The binder covers a mixed surface of strands, loops and a short stretch of helix on the DNA mismatch repair protein MutT from Bacillaceae. Aromatic and aliphatic side chains line the strands, one neighbouring loop is largely nonpolar, and charged groups lie elsewhere in the footprint.

Target sequence: MFKYNVCFLKSNNKILMLNREKVPIMGVWNGVGGKNEVGETADEGAIREVFEETGFKVNQYYSKGVITWDTSDRKKDGLYVYLFEVDATLGSESMKKTREGILDWKHIDWIMNPHNLGIAEMVKQYLPVLLEKTGEYSFEYKHDILTLIE

Starting minibinder, 92 residues: GYDPKKVLDELEGELDDFPEPFRRDMKMHLISLREVKEHPDEVSSFDLVLLAGQIQNNNNHLQKYSKDEEIKEKGRIFYEKQMRVLEELKKQ

A model of the two together, with the target as the first chain:
């Protein structure tokens, strides 16, 4: 099981994004999420992180992905990515400063704009797949290219 | 052999060659690369993948949208040096 998850909450045409102020990656927008805990499934970790970071209680993803890459010792590492649909009226729709960084609802068109360098690059490659329809997807990440492998 | 600190110092000295918005992101990426070098135990393979993607994203944007061929060539070289530093730091 891989250590990390990233979770996107969608309401209508907006996605809740987090801008973390931590090295080594600062000043980019990504989903919420964090480390899976010992004894959790990937889904359990994602659901827990969503609640801890945002207060939204979710129980079923719309879509899920696993992204894998090779590490320096011929090992593999990976990331679980999730899309959940939520009702934004059950939470704040305005920008919110938290201990983890800044949460804000961003229009999908803004996120996907090719001139927008404020989004983690991998997100632009996989998020359209997660948005298109329900499913579970596998991706391989090599040489900064994300490839859907089913 | 290869000295990541020396290369990072050289790249930092080159930042003023580039216009905004490219320079701002280049500076942030150098700070990130220095953090990877100085605190390897605090950096996951996920962080490394994200950093590589952000470095490439900035270069792709510069190559596509800058109208100055000299800046594009300097940017490509800057990018190649950043990626080589990153690859060497992965060996730590």
């Amino acid at each position: 099981m891989f250590k990390y998850n990233v979770c996107f909450l969608k309401s209508n045409n907006k996605i809740l994004m987090l801008n973390r102020e931590k090295v080594p990656i600062m000043g980019v927008w990504n989903g919420v999420g964090g480390k899976n805990e010992v004894g959790e499934t990937a889904d359990e970790g994602a659901i827990r992180e969503v609640f801890e970071e945002t207060g939204f209680k979710v129980n079923q993803y719309y879509s899920k992905g696993v992204i894998t890459w090779d590490t320096s010792d011929r090992k593999k590492d990976g990331l679980y990515v999730y899309l959940f649909e939520v009702d934004a009226t059950l939470g704040s729709e305005s920008m919110k400063k938290t201990r983890e960084g800044i949460l804000d609802w961003k229009h999908i068109d803004w996120i996907m704009n090719p001139h927008n360098l404020g989004i983690a690059e991998m997100v632009k490659q996989y998020l359209p797949v997660l948005l298109e329809k329900t499913g579970e997807y596998s991706f391989e990440y090599k040489h900064d290219i994300l490839t859907l492998i089913e | 052999g290869y000295d990541p600190k020396k290369v990072l110092d050289e790249l930092e000295g080159e930042l003023d060659d580039f216009p905004e918005p490219f320079r701002r992101d280049m500076k942030m990426h150098l700070i990130s690369l220095r953090e990877v070098k100085e605190h390897p135990d605090e950096v996951s393979s996920f962080d490394l993948v994200l950093l590589a993607g952000q470095i490439q994203n900035n270069n792709n944007h510069l190559q596509k949208y800058s109208k100055d061929e000299e800046i594009k060539e300097k940017g490509r070289i800057f990018y190649e040096k950043q990626m080589r530093v990153l690859e060497e730091l992965k060996k730590q």

The binder's third helix makes most of the contacts, running from target Tyr4 and Trp69, past Glu121 and Asp144, to His115 and Leu117. Its second helix lies against the target loop from Val23 to Met26. All structures and changes in binding described here are computed rather than measured. Each design is made from the best design so far and compared with it.

## Design 1: D47N

In the D47N mutant, predicted binding is preserved. Binder Asp47, early in the third helix, rests against target Pro24. Asparagine has nearly the same shape, so the charge may matter little, although the variant cannot be placed reliably on the target. The starting design stays.

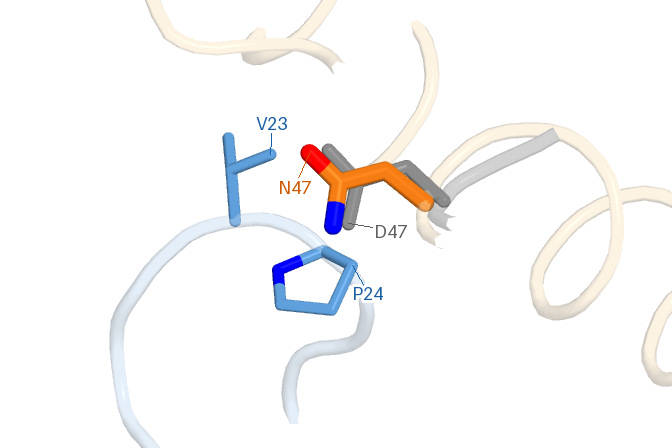
D47N, with the old side chain in gray, the new one in orange, and target Val23 and Pro24 in blue. In every panel, a dashed line is a polar contact in that particular model; only those that persist from model to model count as bonds in the text.

## Design 2: F46M

For F46M, the computed verdict is neutral. Binder Phe46 sits among target Tyr4, Val6, Trp69 and Leu79. A flexible, nonpolar methionine could plausibly occupy the same hydrophobic patch, but there is no trustworthy model to confirm it. Phenylalanine is retained.

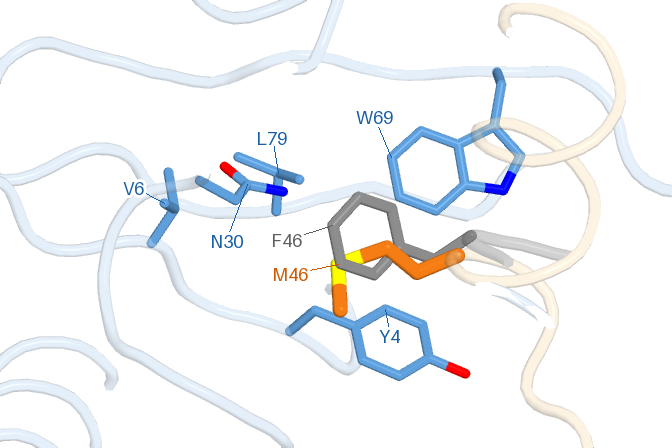
F46M with target Tyr4, Val6, Asn30, Trp69 and Leu79.

## Design 3: S32L/Q56H

The S32L/Q56H change is predicted to hurt. Binder Ser32, in the second helix, touches target Pro24 and hydrogen-bonds to its backbone, while binder Gln56 lies against target Asp144. Leucine cannot make that bond and may crowd the loop. The new arrangement is uncertain, however, and neither substitution is tested alone. The pair is dropped.

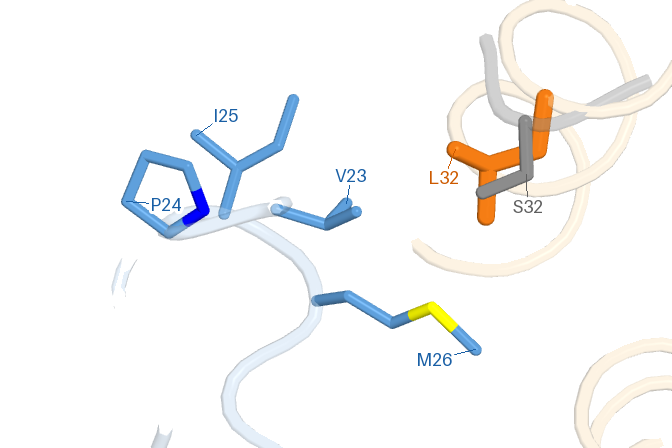
S32L beside target Val23, Pro24, Ile25 and Met26.

## Design 4: V49Y

The binder with V49Y is expected to underperform the best design so far. Binder Val49 nestles against target Trp69, Met122 and Tyr141. No dependable structure emerges for tyrosine, but its ring probably needs more room than these large neighbours leave. Valine stays.

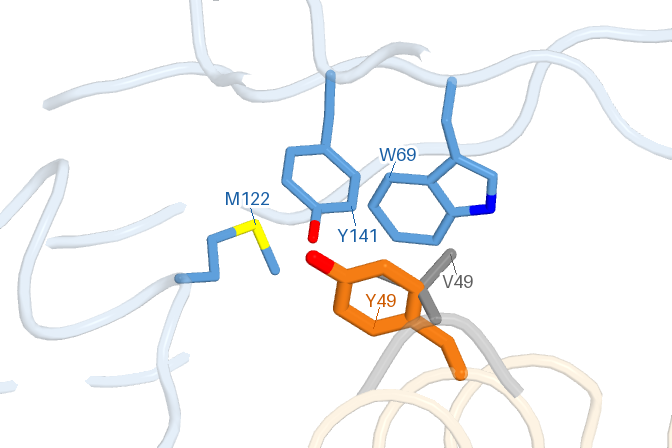
V49Y with target Trp69, Met122 and Tyr141.

## Design 5: S32L/L51W

In the S32L/L51W mutant, modelled binding is diminished. Both positions face one target loop, binder Ser32 at Pro24 and binder Leu51 at Ile25. Adding bulk while removing the serine hydroxyl may spoil that fit, though the new contacts are unresolved. Two losses now include S32L, which casts suspicion on it without isolating it. Neither substitution is kept.

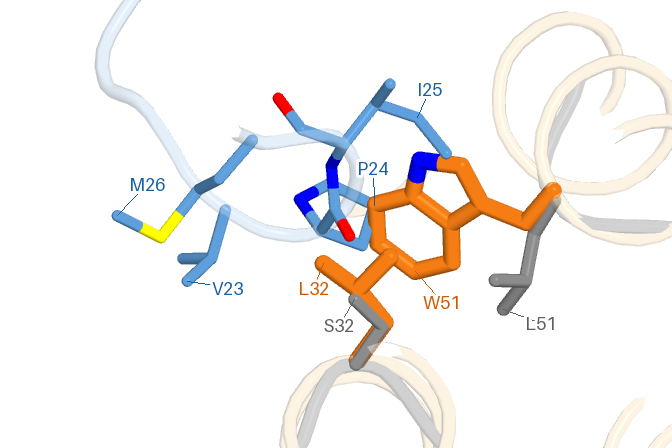
S32L/L51W laid onto the earlier design's pose, beside target Val23 to Met26.

## Design 6: D47Y

For D47Y, the predicted verdict is a loss. Binder Asp47 contacts target Pro24, and where a tyrosine would settle is unclear. Since asparagine is tolerated, the large ring is a likelier cause than the missing charge. Aspartate remains.

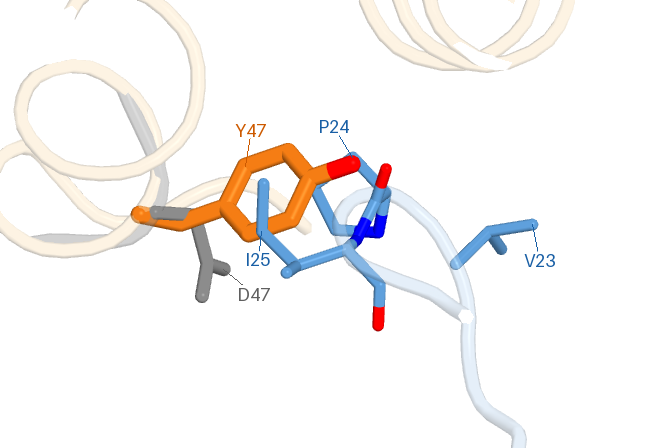
D47Y overlaid on the earlier design's pose, near target Val23, Pro24 and Ile25.

## Design 7: A52S

The A52S change seems to help predicted binding. Binder Ala52, in the third helix, has no consistent partner, whereas serine hydrogen-bonds to target Asp144. A hydroxyl offers the carboxylate a donor with little added volume, which probably explains the gain. Elsewhere, binder Glu35 and Val43 pick up contacts with target Pro24, and binder His61 bonds to target His115. This becomes the best design so far.

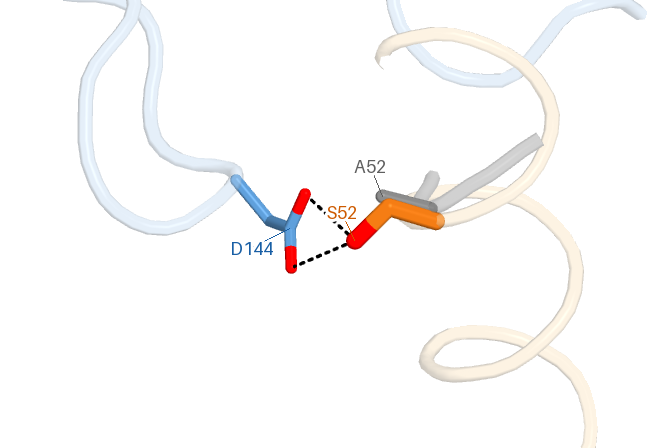
A52S with target Asp144.

## Design 8: L51M

The binder with L51M matches the best design so far in predicted binding. Binder Leu51 touches target Ile25; methionine keeps that contact and also reaches Pro24, while binder Tyr65 gains a hydrogen bond to target His115. The additions bring no clear advantage, suggesting that either nonpolar side chain serves. Leucine is kept.

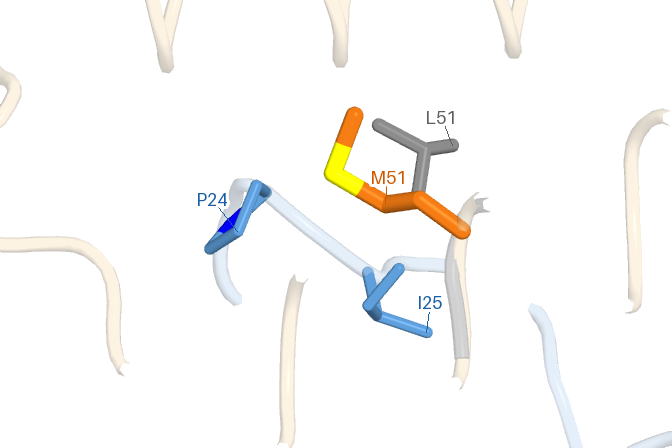
L51M against target Pro24 and Ile25.

## Design 9: V49I

In the V49I mutant, computed binding is weaker. Binder Val49 now lies against target Trp69 and Tyr141. Isoleucine adds just one carbon, yet the complex can no longer be modelled with confidence. Together with V49Y, this suggests a snug site, and valine is retained.

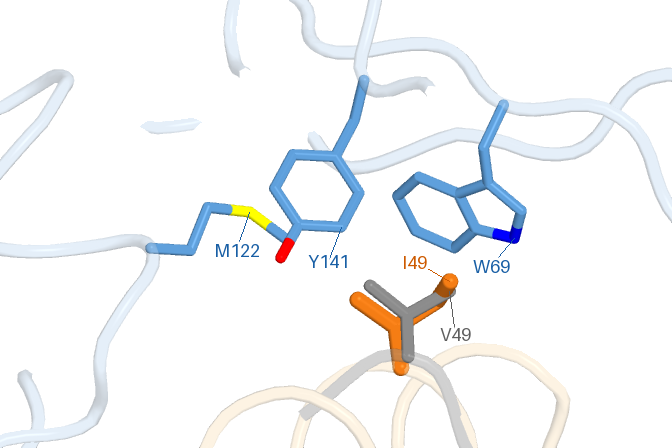
V49I among target Trp69, Met122 and Tyr141.

## Design 10: Q54R

Q54R comes out as a predicted loss. Binder Gln54 contacts target Val28 and Ala120 and hydrogen-bonds to the backbone of Ile119 and Glu121. Arginine keeps Val28 but bonds to the target's Met26 backbone instead. Binder Tyr65 replaces His61 in bonding to target His115, and the backbone of binder Lys90 bonds to target Ser72. Apparently these do not compensate for an amide that can both donate to and accept from the backbone. Glutamine stays.

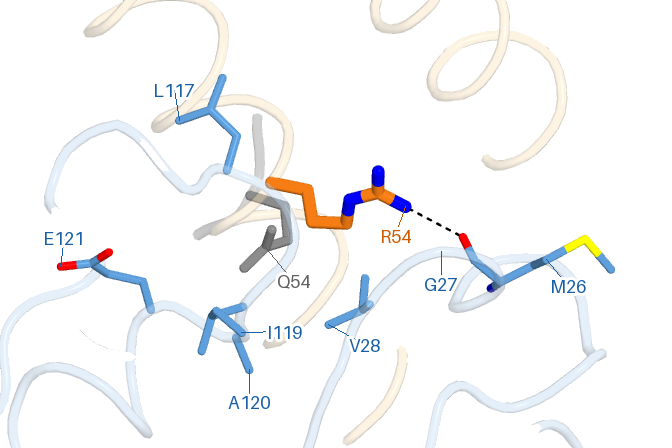
Q54R with target Met26, Val28, Ile119, Ala120 and Glu121.

## Design 11: G53K

The G53K change is predicted to hurt badly. Binder Gly53 only grazes target Glu121, Tyr141 and Asp144. Lysine might seem suited to the two acids, but the helix probably passes too close to admit a long side chain. No reliable complex is available to check this, and glycine is kept.

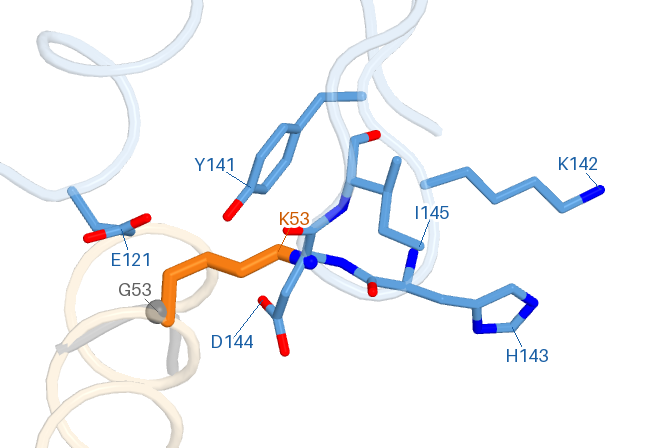
G53K laid onto the earlier design's pose, near target Glu121, Tyr141 and Asp144.

## Design 12: N57L

The binder with N57L is predicted to outbind the best design so far by a wide margin. Binder Asn57 contacts only target Glu121, whereas leucine spans Leu117, Glu121 and Lys124. Glutamate and lysine have nonpolar stems beneath their charged tips, and these likely join target Leu117 in a hydrophobic seat. Although binder Val43 loses touch with target Pro24, N57L is carried forward alongside A52S.

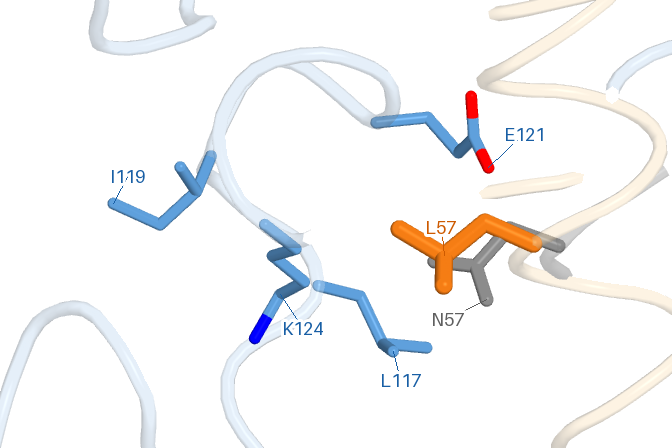
N57L with target Leu117, Ile119, Glu121 and Lys124.

## Design 13: S44N/H61W

In the S44N/H61W mutant, predicted binding is sharply diminished. Binder Ser44, in the loop before the third helix, touches target Tyr4. Binder His61 hydrogen-bonds to target His115 and leans on Leu117. Tryptophan may be too large there, or asparagine may disturb the start of the helix; with two substitutions and no credible structure, the cause remains open. Both are discarded.

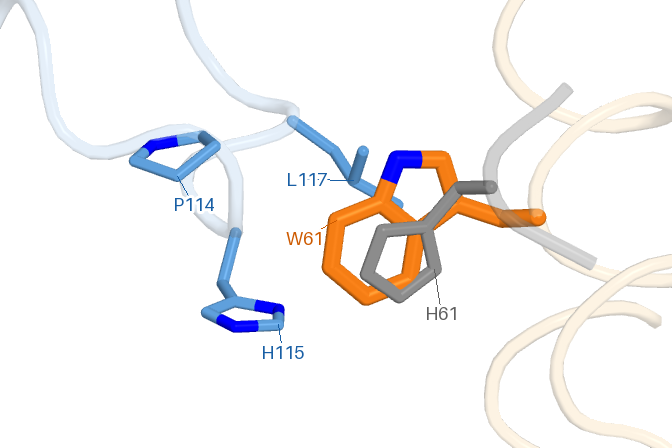
H61W beside target Pro114, His115 and Leu117.

## Design 14: L57Y

For L57Y, the computed verdict is a large loss. Tyrosine retains leucine's contacts with target Leu117, Glu121 and Lys124, and even adds a hydrogen bond to Lys124. However, binder Gln54 loses target Val28 and its bond to the Ile119 backbone, and binder Val36 leaves target Pro24. The ring may be accommodated only by shifting the binder, at a cost to distant contacts. Leucine stays.

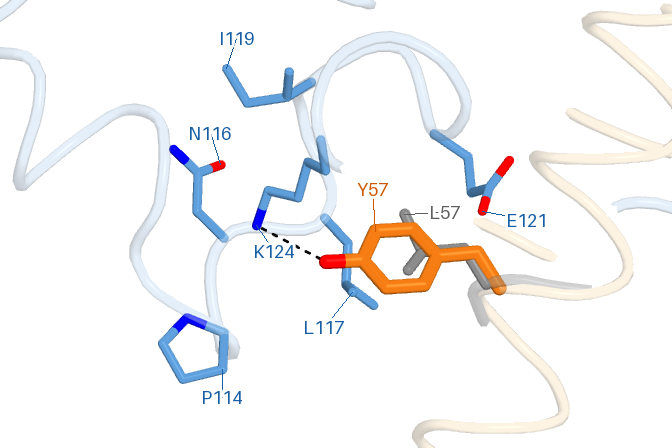
L57Y among target Leu117, Ile119, Glu121 and Lys124.

## Design 15: H61M

The H61M change appears to hurt modelled binding. Methionine lies against target Pro114, His115 and Leu117, but gives up histidine's hydrogen bond to His115. Binder Ser45 also trades its bond to target Asp77 for simple contact, and binder Val36 loses target Pro24. Broader nonpolar contact seems a poor exchange for these interactions, so histidine remains.

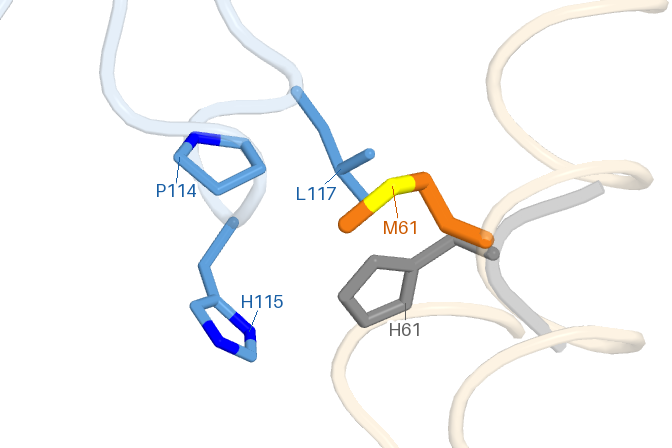
H61M with target Pro114, His115 and Leu117.

## Design 16: F46Y/Q56H

The binder with F46Y/Q56H is expected to outbind the best design so far. At binder position 46, the ring keeps target Val6, Trp69 and Leu79, loses Tyr4, and gains a hydrogen bond to Asn30. Binder His56 rests on target Asp144 much as glutamine does. A hydroxyl finding a polar partner beside a hydrophobic patch is an attractive explanation, but histidine may contribute too. Both are carried forward.

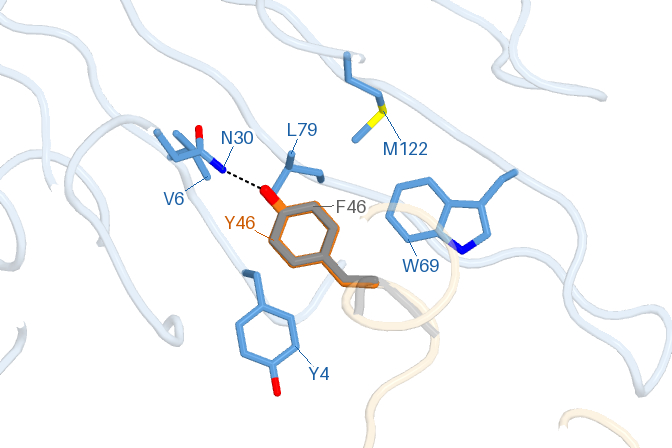
F46Y with target Tyr4, Val6, Asn30, Trp69, Leu79 and Met122.

## Design 17: M28R/S32G/N58T

In the M28R/S32G/N58T mutant, predicted binding is enhanced. Binder Met28 has no persistent contact at this stage, and arginine only brushes target Met26 and Gly27. Binder Gly32 gives up serine's hydrogen bond and just skims target Pro24. Binder Thr58 lacks even asparagine's faint contact with target Leu117.

These contacts do not explain the gain. Binder Gln54 newly reaches target Ile25, so the loop may sit more comfortably against the binder, but no single substitution can be credited. All three are kept.

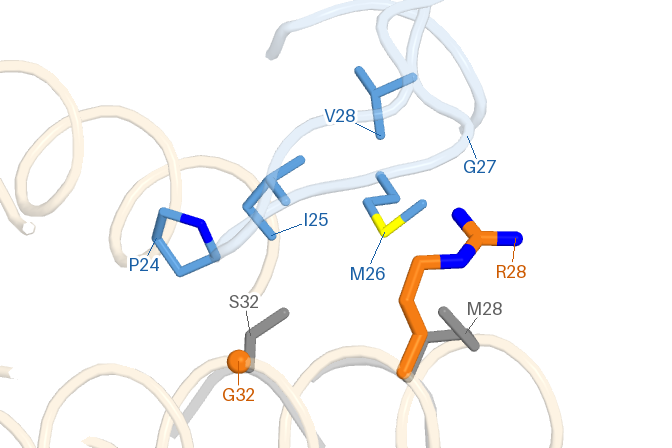
S32G and M28R beside target Pro24 to Val28.

## Design 18: E35L/D47F/L50V

E35L/D47F/L50V comes out as a large predicted loss. Binder Leu35 adds target Pro24 to glutamate's contact with Val23, and binder Phe47 touches that proline as aspartate does. Binder Val50 settles against target Ile25, where leucine only skirts Ile25, Asn30 and Ala120. Meanwhile, binder Tyr46 loses target Val6 and its bond to Asn30, and binder Val36 loses target Pro24. Extra nonpolar contact with the loop may come at the expense of the aromatic site, though the individual effects are unknown. None is kept.

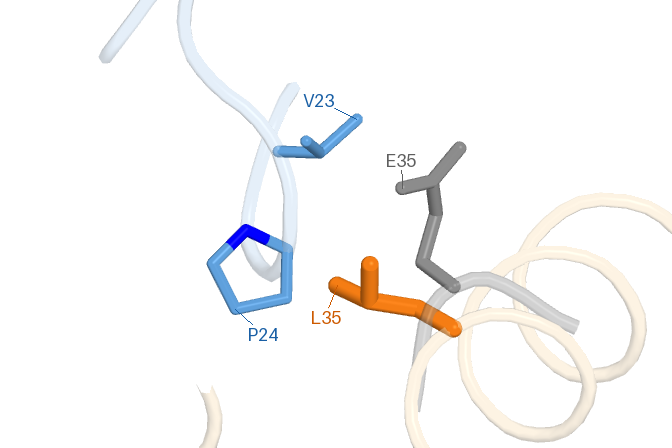
E35L with target Val23 and Pro24.

## The resulting binder and its interface

The best design overall is design 17, which carries M28R/S32G/F46Y/A52S/Q56H/N57L/N58T and is predicted to bind far better than the start.

Final sequence: GYDPKKVLDELEGELDDFPEPFRRDMKRHLIGLREVKEHPDEVSSYDLVLLSGQIHLTNNHLQKYSKDEEIKEKGRIFYEKQMRVLEELKKQ

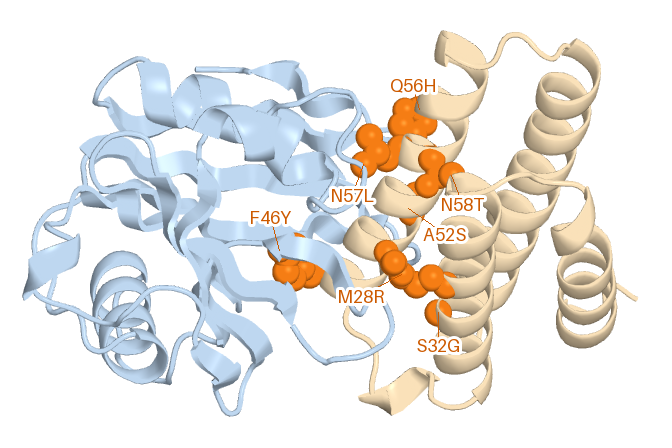
The whole final complex, with the target pale blue, the binder pale orange, and side chains that differ from the start as orange spheres.

The predictions favor an interface carried by the binder's third helix, with nonpolar side chains of closely matched size. Position 57 prefers leucine to asparagine or tyrosine against target Leu117, Glu121 and Lys124. Position 49 prefers valine beside target Trp69 and Tyr141, while position 51 accepts leucine or methionine against target Ile25. Position 46 suits a large, mostly hydrophobic residue, and tyrosine, favored together with binder His56, also reaches target Asn30.

The favored polar residues have specific partners: binder Ser52 bonds to target Asp144, binder Gln54 to the target backbone at Ile119 and Glu121, and binder His61 to target His115. Binder Ser45 bonds to target Trp69 and Asp77, although it is never varied.

The predictions argue against lysine in place of binder Gly53, enlarging Val49, and aromatic rings at position 47. Less certainly, because the evidence comes from combined substitutions, they favor a small residue at 32 and disfavor tryptophan at 61. Across this surface, an added contact is unlikely to pay if it unseats the hydrogen bonds along the third helix.